The target is acyl carrier protein.

Target sequence: MENIEQRVKKIVAEQLGVNESEIKNESSFVDDLGADSLDTVELVMALEEEFECEIPDEEAEKITTVQQAIDYVNAHLKK

Starting antibody Fv, numbered sequentially along each chain: VH: QVQLQESGPGLVKPSETLSLTCTVSGFPLKYYFWHWVRQAPGKGLEWLGVIGSKGRTYYNTPFTSRLTISVDTSKNQFSLKLSSVTAADTAVYYCARVLRSALDHWGQGTLVTVSS VL: EIVLTQSPDFQSVTPKEKVTITCRASQSISDPVHWYQQKPDQSPKLLIKHTSTLESGIPSRFSGSGSGTDFTLTINSLEAEDAATYYCQQSYGYSITFGQGTKLEIK

Co-folded model of the target and the binder:
């Protein structure tokens, strides 16, 4: 059973073309994982799709690390 | 391998709606983003927009009032509707997959002519 | 919006020559640029991704470089099959734009 952290890391790995083993919770999408501007937009869209949550553009700009994505999803998960 | 194929009518009358479907085979739509790009005869490439598998879209600014992109994951397809077409919308329309901001897989393209 | 201007628009070239195509962005960008090859009546094909990385299956005579506003595609020893139109592409600012294209023909 995959928890939210594992599900987030799986999406990050696929969207950024990196191995899941290379991803740490503190990893920065841009600085550590090599994301560019479109990558970050599409990563946010992928998170919204997987977790059925909404991430407004102003909140998306604040999500720059894997942990921040995990925290946002946890705080906004609809169940 | 991922394969994309555009389909739809090749001739559309002015003021009507252009409608195309891209069928994706060899890979599911989920977790990827699917783009439409067009190319007027003798001209360069023009990005139209993108859709994710749950239906969220981003459109190129000039097209926001006329463009609708949709997805049907049960058929592994995504679609384009462009309303109120003119001769300026005559083009080859391509569907494509993006990975890491590069369009790594392209459909064959389909010519749509807008003419009376 | 970022405008990409390629140079030259057209070039007639002799086989085995070195060819350089430039792509200039209207403002400095920190994101990479990608290059596509399009042969007549075919769809575009990804050639160089992330400024300098060859896509799988692309011959090593192709190379890319650049940063900021200036990016280049180089073909070190042109072959007849390289006759095509070449496009650069960027995605800075959440939108995709392409250069206007550079057409290469064989003399």
């Amino acid at each position: 059973m995959e928890n939210i952290e594992q599900r987030v890391k799986k999406i990050v790995a696929e969207q950024l073309g990196v191995n899941e083993s290379e991803i740490k919770n503190e990893s920065s999408f841009v600085d550590d994982l090599g994301a560019d501007s479109l990558d970050t937009v599409e990563l946010v869209m992928a998170l919204e799709e997987e977790f059925e949550c909404e991430i407004p553009d102003e909140e998306a700009e604040k999500i720059t690390t894997v942990q921040q994505a995990i925290d946002y999803v946890n705080a906004h998960l609809k169940k | 391998q991922v394969q994309l194929q555009e389909s739809g009518p090749g001739l559309v009358k002015p003021s009507e709606t252009l409608s195309l479907t891209c069928t994706v085979s060899g890979f599911p739509l989920k977790y990827y983003f699917w783009h439409w790009v067009r190319q007027a005869p003798g001209k360069g490439l023009e990005w139209l927009g993108v859709i994710g598998s749950k239906g969220r879209t981003y459109y190129n600014t000039p097209f926001t009032s006329r463009l609708t992109i949709s997805v049907d994951t049960s058929k592994n397809q995504f679609s384009l509707k462009l309303s109120s077409v003119t001769a300026a919308d005559t083009a080859v329309y391509y569907c494509a997959r993006v990975l890491r901001s590069a369009l790594d897989h392209w459909g064959q393209g389909t010519l749509v002519t807008v003419s009376s | 919006e970022i405008v990409l201007t390629q140079s030259p628009d057209f070039q007639s070239v002799t086989p085995k020559e070195k060819v350089t195509i430039t792509c200039r962005a209207s403002q400095s960008i920190s994101d990479p640029v990608h290059w596509y090859q399009q042969k007549p009546d075919q769809s575009p094909k990804l050639l160089i991704k992330h400024t300098s990385t060859l896509e799988s299956g692309i011959p090593s005579r192709f190379s890319g470089s650049g940063s900021g506003t200036d990016f280049t595609l180089t073909i070190n020893s042109l072959e007849a099959e390289d006759a095509a139109t070449y496009y650069c592409q960027q995605s800075y600012g959440y939108s995709i734009t392409f250069g206007q294209g550079t057409k290469l023909e064989i003399k």

Every structure and every effect on binding described here comes from computation rather than experiment.

Trial 1 puts asparagine in place of VH Gly52 and is predicted to destabilize the complex. The glycine, in CDR-H2, just grazes target Met45 and Glu49. With asparagine the antibody cannot be placed reliably, so the new contacts are unknown, but there may be little room for a side chain against this helix. The starting design stays.

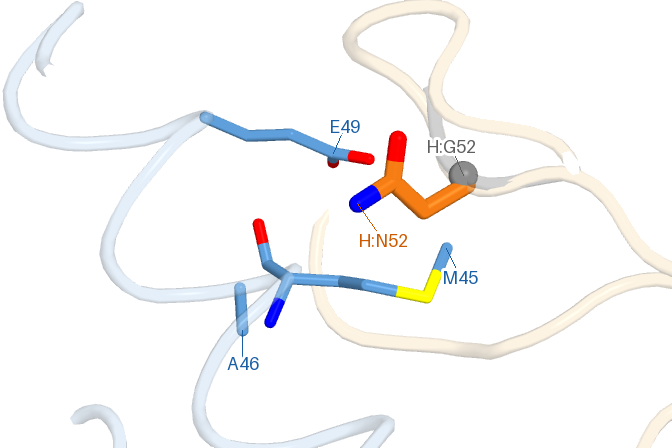
Asparagine (orange) in place of VH Gly52 (gray), overlaid on the earlier pose, with target Met45, Ala46 and Glu49 (blue). In every panel, a dashed line is a polar contact in that particular model; only those that persist from model to model count as bonds in the text.

In trial 2, glycine in place of VL Asp31 underperforms the starting design in silico and is dropped. This CDR-L1 aspartate rests against target Asp36 and Ser37 and hydrogen-bonds to the serine's backbone and side chain. The variant's pose is uncertain, but losing those bonds probably costs more than is gained by removing a like charge beside target Asp36.

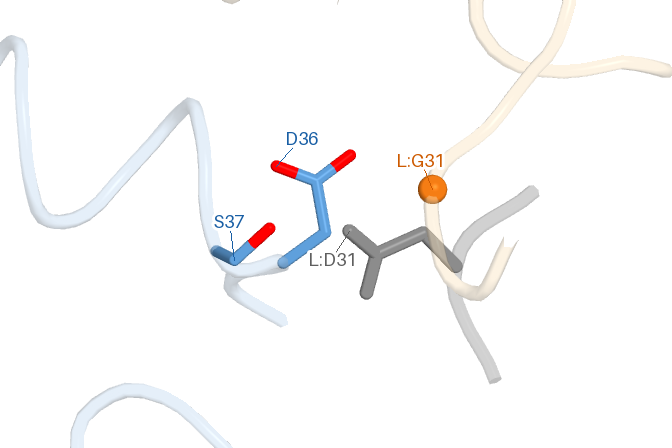
Glycine in place of VL Asp31, with target Asp36 and Ser37.

Trial 3, phenylalanine in place of VH Leu99, is predicted to stabilize the complex greatly. The leucine, in CDR-H3, has no consistent contact with the target, whereas the ring brushes target Glu14, Gln15, Leu16 and Gly17 at the end of a helix. VH Lys30 also gains packing against target Glu49, and VH Tyr31 against target Glu50, so the larger residue may help seat the neighboring loop. This becomes the best design so far.

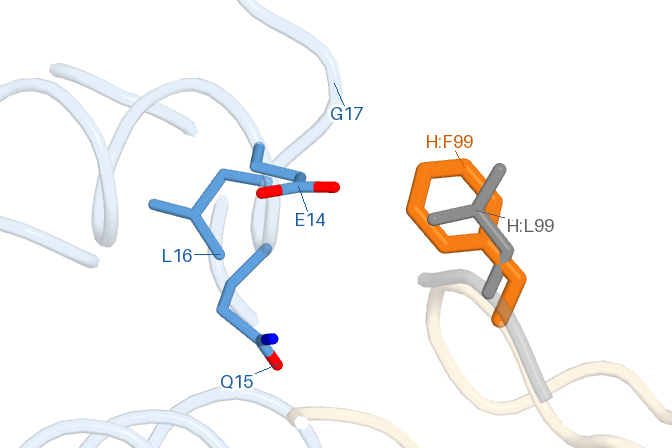
Phenylalanine in place of VH Leu99, with target Glu14, Gln15, Leu16 and Gly17.

With leucine in place of VL Asp31, trial 4 is predicted to be severely damaging and is set aside. Leucine is similar in size to aspartate, but its side chain cannot accept the hydrogen bonds from target Ser37. No dependable pose emerges, so blaming those bonds remains an inference.

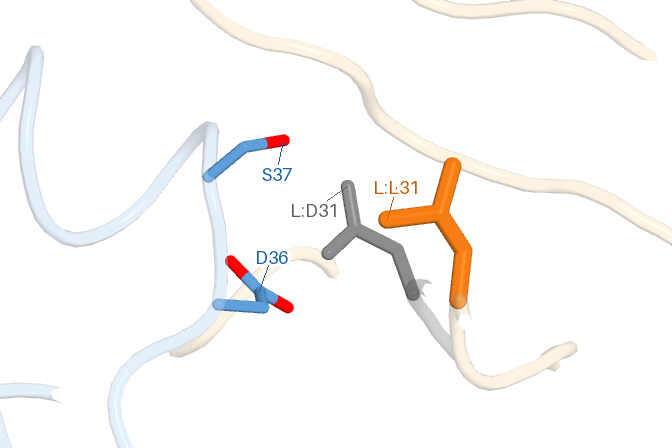
Leucine in place of VL Asp31, overlaid on the earlier pose, with target Asp36 and Ser37.

Trial 5 combines serine in place of VH Lys30 with isoleucine in place of VH Lys54, and outperforms the best design so far in silico. Both lysines lie against target Glu49. Afterward the serine in CDR-H1 only skims that residue, while the isoleucine in CDR-H2 stays packed against it. A branched hydrophobic group may suit the glutamate's carbon chain, but the contacts do not clearly explain the gain, and neither substitution can be credited alone. Both are carried forward.

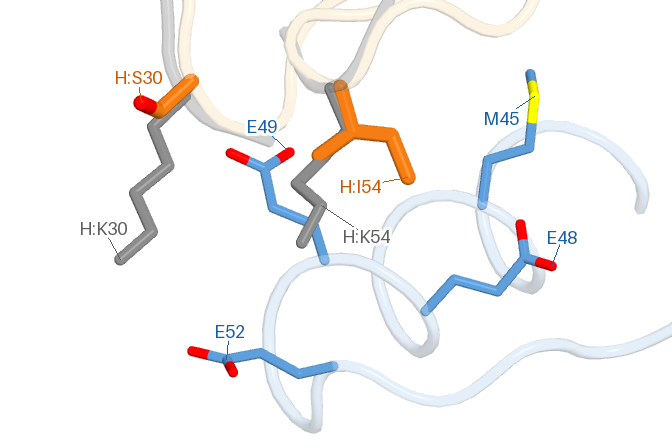
Isoleucine in place of VH Lys54 and serine in place of VH Lys30, with target Met45, Glu48, Glu49 and Glu52.

Trial 6 places glycine at two positions, in place of VL Asp31 and VL Tyr94, and is predicted to destabilize the complex sharply. The aspartate hydrogen-bonds to target Ser37, while the CDR-L3 tyrosine covers target Leu38, Val41 and Glu42 and hydrogen-bonds to the last. Glycine supplies none of these side-chain contacts, and the variant has no reliable pose. The two losses cannot be separated here, and both original residues stay.

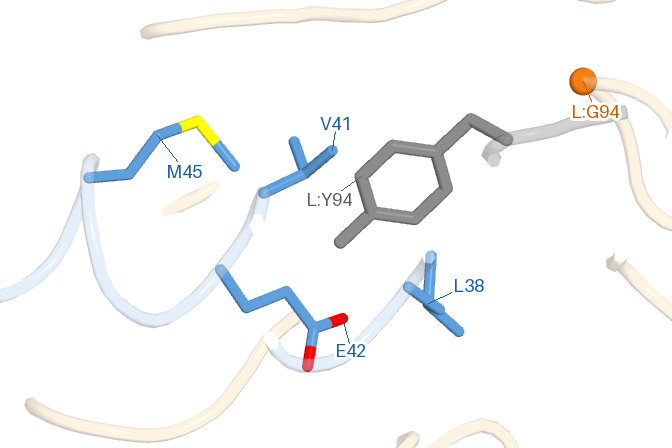
Glycine in place of VL Tyr94, overlaid on the earlier pose, with target Leu38, Val41, Glu42 and Met45.

Phenylalanine in place of VH Leu103, in trial 7, is predicted to be advantageous and is kept. Neither residue at this CDR-H3 position makes a lasting contact with the target. Elsewhere, VH Phe33 gains packing against target Ala46, VH His35 a hydrogen bond to target Glu42, and VH Ser53 a backbone hydrogen bond to target Glu49. The effect is presumably indirect, through packing within the antibody.

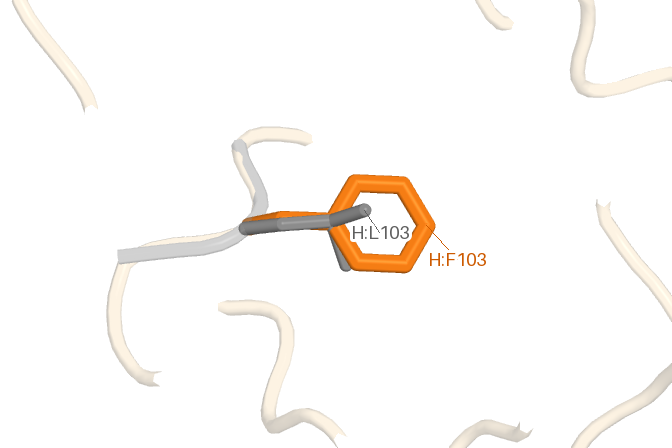
Phenylalanine in place of VH Leu103, with no target residue near enough to show.

Trial 8 puts tyrosine in place of VH Ser101 and underperforms in silico by a wide margin. The CDR-H3 serine hydrogen-bonds to target Asp36, sits against Leu38 and bonds through its backbone to Asp39. An aromatic ring probably does not fit this snug polar site, though the variant cannot be modelled with confidence. Serine is retained.

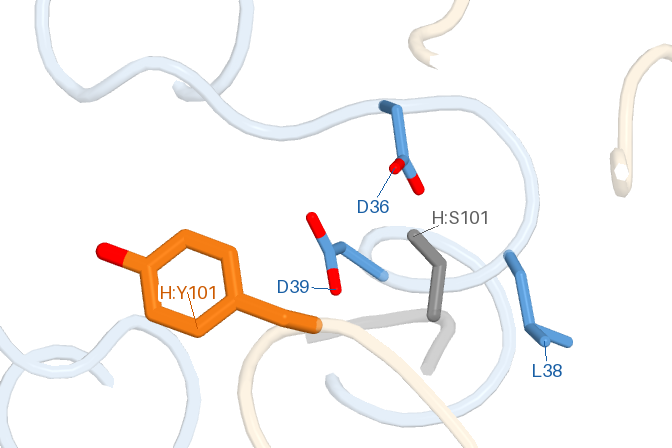
Tyrosine in place of VH Ser101, overlaid on the earlier pose, with target Asp36, Leu38 and Asp39.

In trial 9, glutamate in place of VL Asp31 is predicted to be tolerated, with no clear gain. The longer acid preserves the hydrogen bonds to target Ser37 and adds packing there. It remains near the like charge of target Asp36, which loses its packing with VL Pro32. Alongside the glycine and leucine variants, this suggests that accepting hydrogen bonds matters more here than exact length. Aspartate stays.

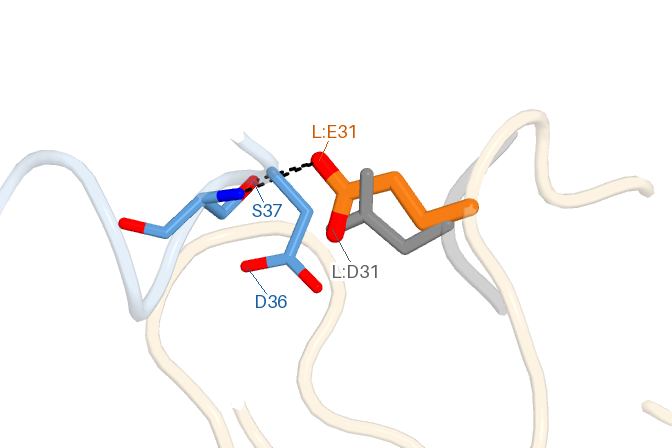
Glutamate in place of VL Asp31, with target Asp36 and Ser37.

Trial 10, phenylalanine in place of VL Tyr92, comes out about level in silico with the best design so far and is not adopted. Either ring at this CDR-L3 position makes only glancing contact with target Ser37, so the hydroxyl appears to contribute little.

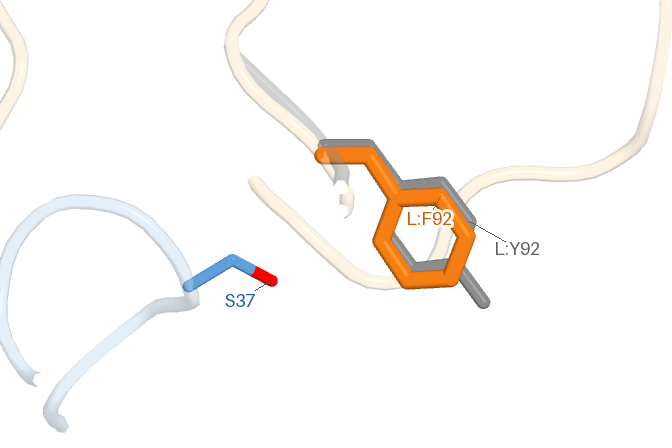
Phenylalanine in place of VL Tyr92, with target Ser37.

Trial 11 puts phenylalanine in place of VL Tyr94 and is predicted to stabilize the complex. Both rings pack against target Leu38 and Val41, and by this stage the tyrosine no longer shows its hydrogen bond to target Glu42. Shedding the hydroxyl may suit this hydrophobic patch, and VH Phe33 also gains contact with target Glu49. The substitution joins the best design so far.

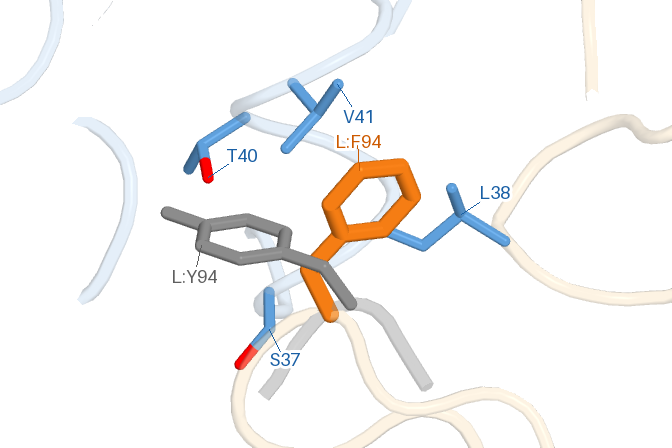
Phenylalanine in place of VL Tyr94, with target Ser37, Leu38, Thr40 and Val41.

Arginine in place of VH His35, in trial 12, is predicted to be highly damaging. The CDR-H1 histidine's hydrogen bond to target Glu42 becomes a salt bridge. However, VH Ile54 loses its packing against target Glu48, and VH Tyr58 loses both its packing against target Val41 and its hydrogen bond to target Asp57. Accommodating the long arginine seems to displace CDR-H2, so the added charge pair does not pay. Histidine remains.

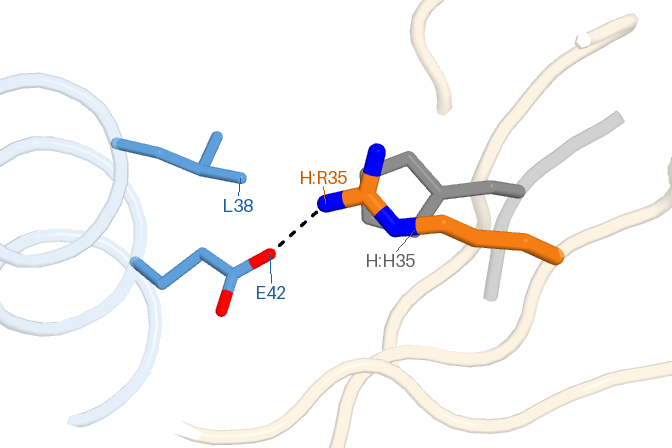
Arginine in place of VH His35, with target Leu38 and Glu42.

In trial 13, asparagine in place of VH Ser30 is predicted to be neutral. Each small polar side chain only just reaches target Glu49, as might be expected at the rim of the interface. The design keeps serine.

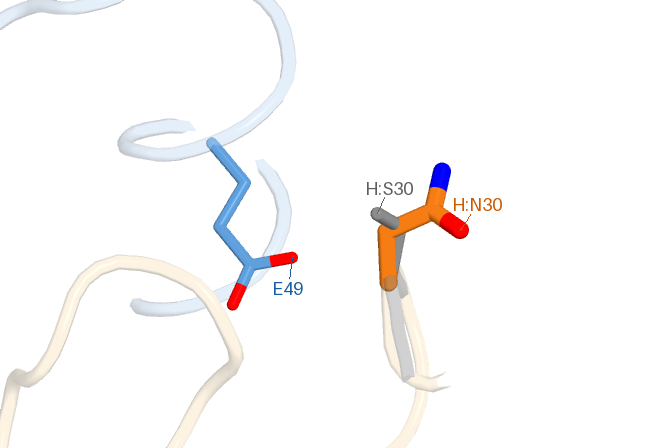
Asparagine in place of VH Ser30, with target Glu49.

With arginine in place of VH Ser53, trial 14 roughly matches the best design so far in silico. The backbone hydrogen bond to target Glu49 persists, while the serine's side-chain bond gives way to packing and a salt bridge. VH Tyr31 gains contact with target Ala46 but loses its packing against target Ile11 and its backbone bond to target Glu49. These changes may cancel out, and the substitution is not carried forward.

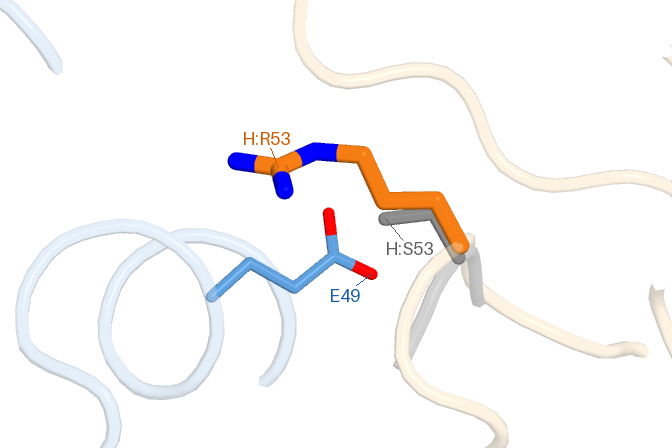
Arginine in place of VH Ser53, with target Glu49.

Trial 15 puts tryptophan in place of VL Ile96 and is predicted to destabilize the complex strongly. Both residues contact target Leu38 from CDR-L3. With tryptophan, however, VH Tyr31 loses packing against target Ile11 and Glu49, and VH Phe33 against target Ala46. The bulky ring may push the target away from CDR-H1. Isoleucine stays.

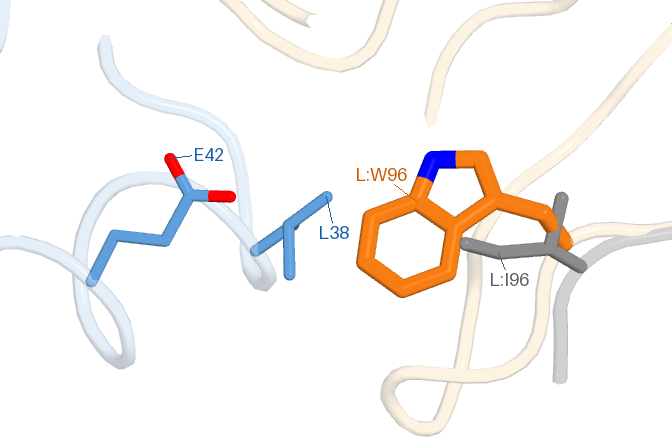
Tryptophan in place of VL Ile96, with the earlier binder overlaid on the new pose beside target Leu38 and Glu42.

The best design overall comes from trial 11 and far outperforms the start in silico, with a confidently modelled interface. It differs from the start by VH Ser30, Ile54, Phe99 and Phe103 and by VL Phe94.

Final sequence: VH: QVQLQESGPGLVKPSETLSLTCTVSGFPLSYYFWHWVRQAPGKGLEWLGVIGSIGRTYYNTPFTSRLTISVDTSKNQFSLKLSSVTAADTAVYYCARVFRSAFDHWGQGTLVTVSS VL: EIVLTQSPDFQSVTPKEKVTITCRASQSISDPVHWYQQKPDQSPKLLIKHTSTLESGIPSRFSGSGSGTDFTLTINSLEAEDAATYYCQQSYGFSITFGQGTKLEIK

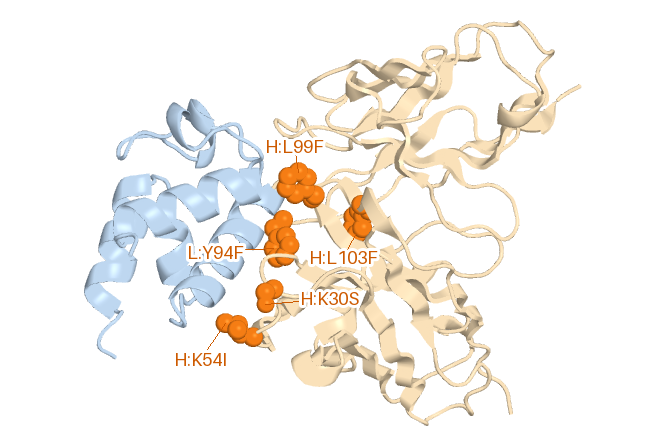
The final complex, with the target pale blue, the binder pale orange and the side chains that differ from the start as orange spheres.

For this target, the predictions favor hydrophobic and aromatic side chains along the helix bearing Leu38, Val41, Met45 and Ala46, supplied by VH Phe33 and Tyr58 and by VL Phe94 and Ile96. They also favor well-placed partners for the surrounding acids: VH Arg100 for target Asp39, VH Arg56 for target Glu48 and Asp57, VH His35 for target Glu42, VH Tyr31 for target Glu50, serine or arginine at VH 53 for target Glu49, and the small VH Ser101 for target Asp36. Aspartate or glutamate suits VL 31, where it bonds to target Ser37 despite the nearby negative charge. Phenylalanine is preferred to leucine at VH 99 and 103, even with little or no direct contact.

The predictions disfavor stripping the acid from VL 31 or adding bulk at VH Gly52, VH Ser101 or VL Ile96. Nor do they reward positive charge simply because the target is acidic: removing the lysines at VH 30 and 54 together is advantageous, while a new arginine salt bridge is neutral at VH 53 and accompanies a large loss at VH 35.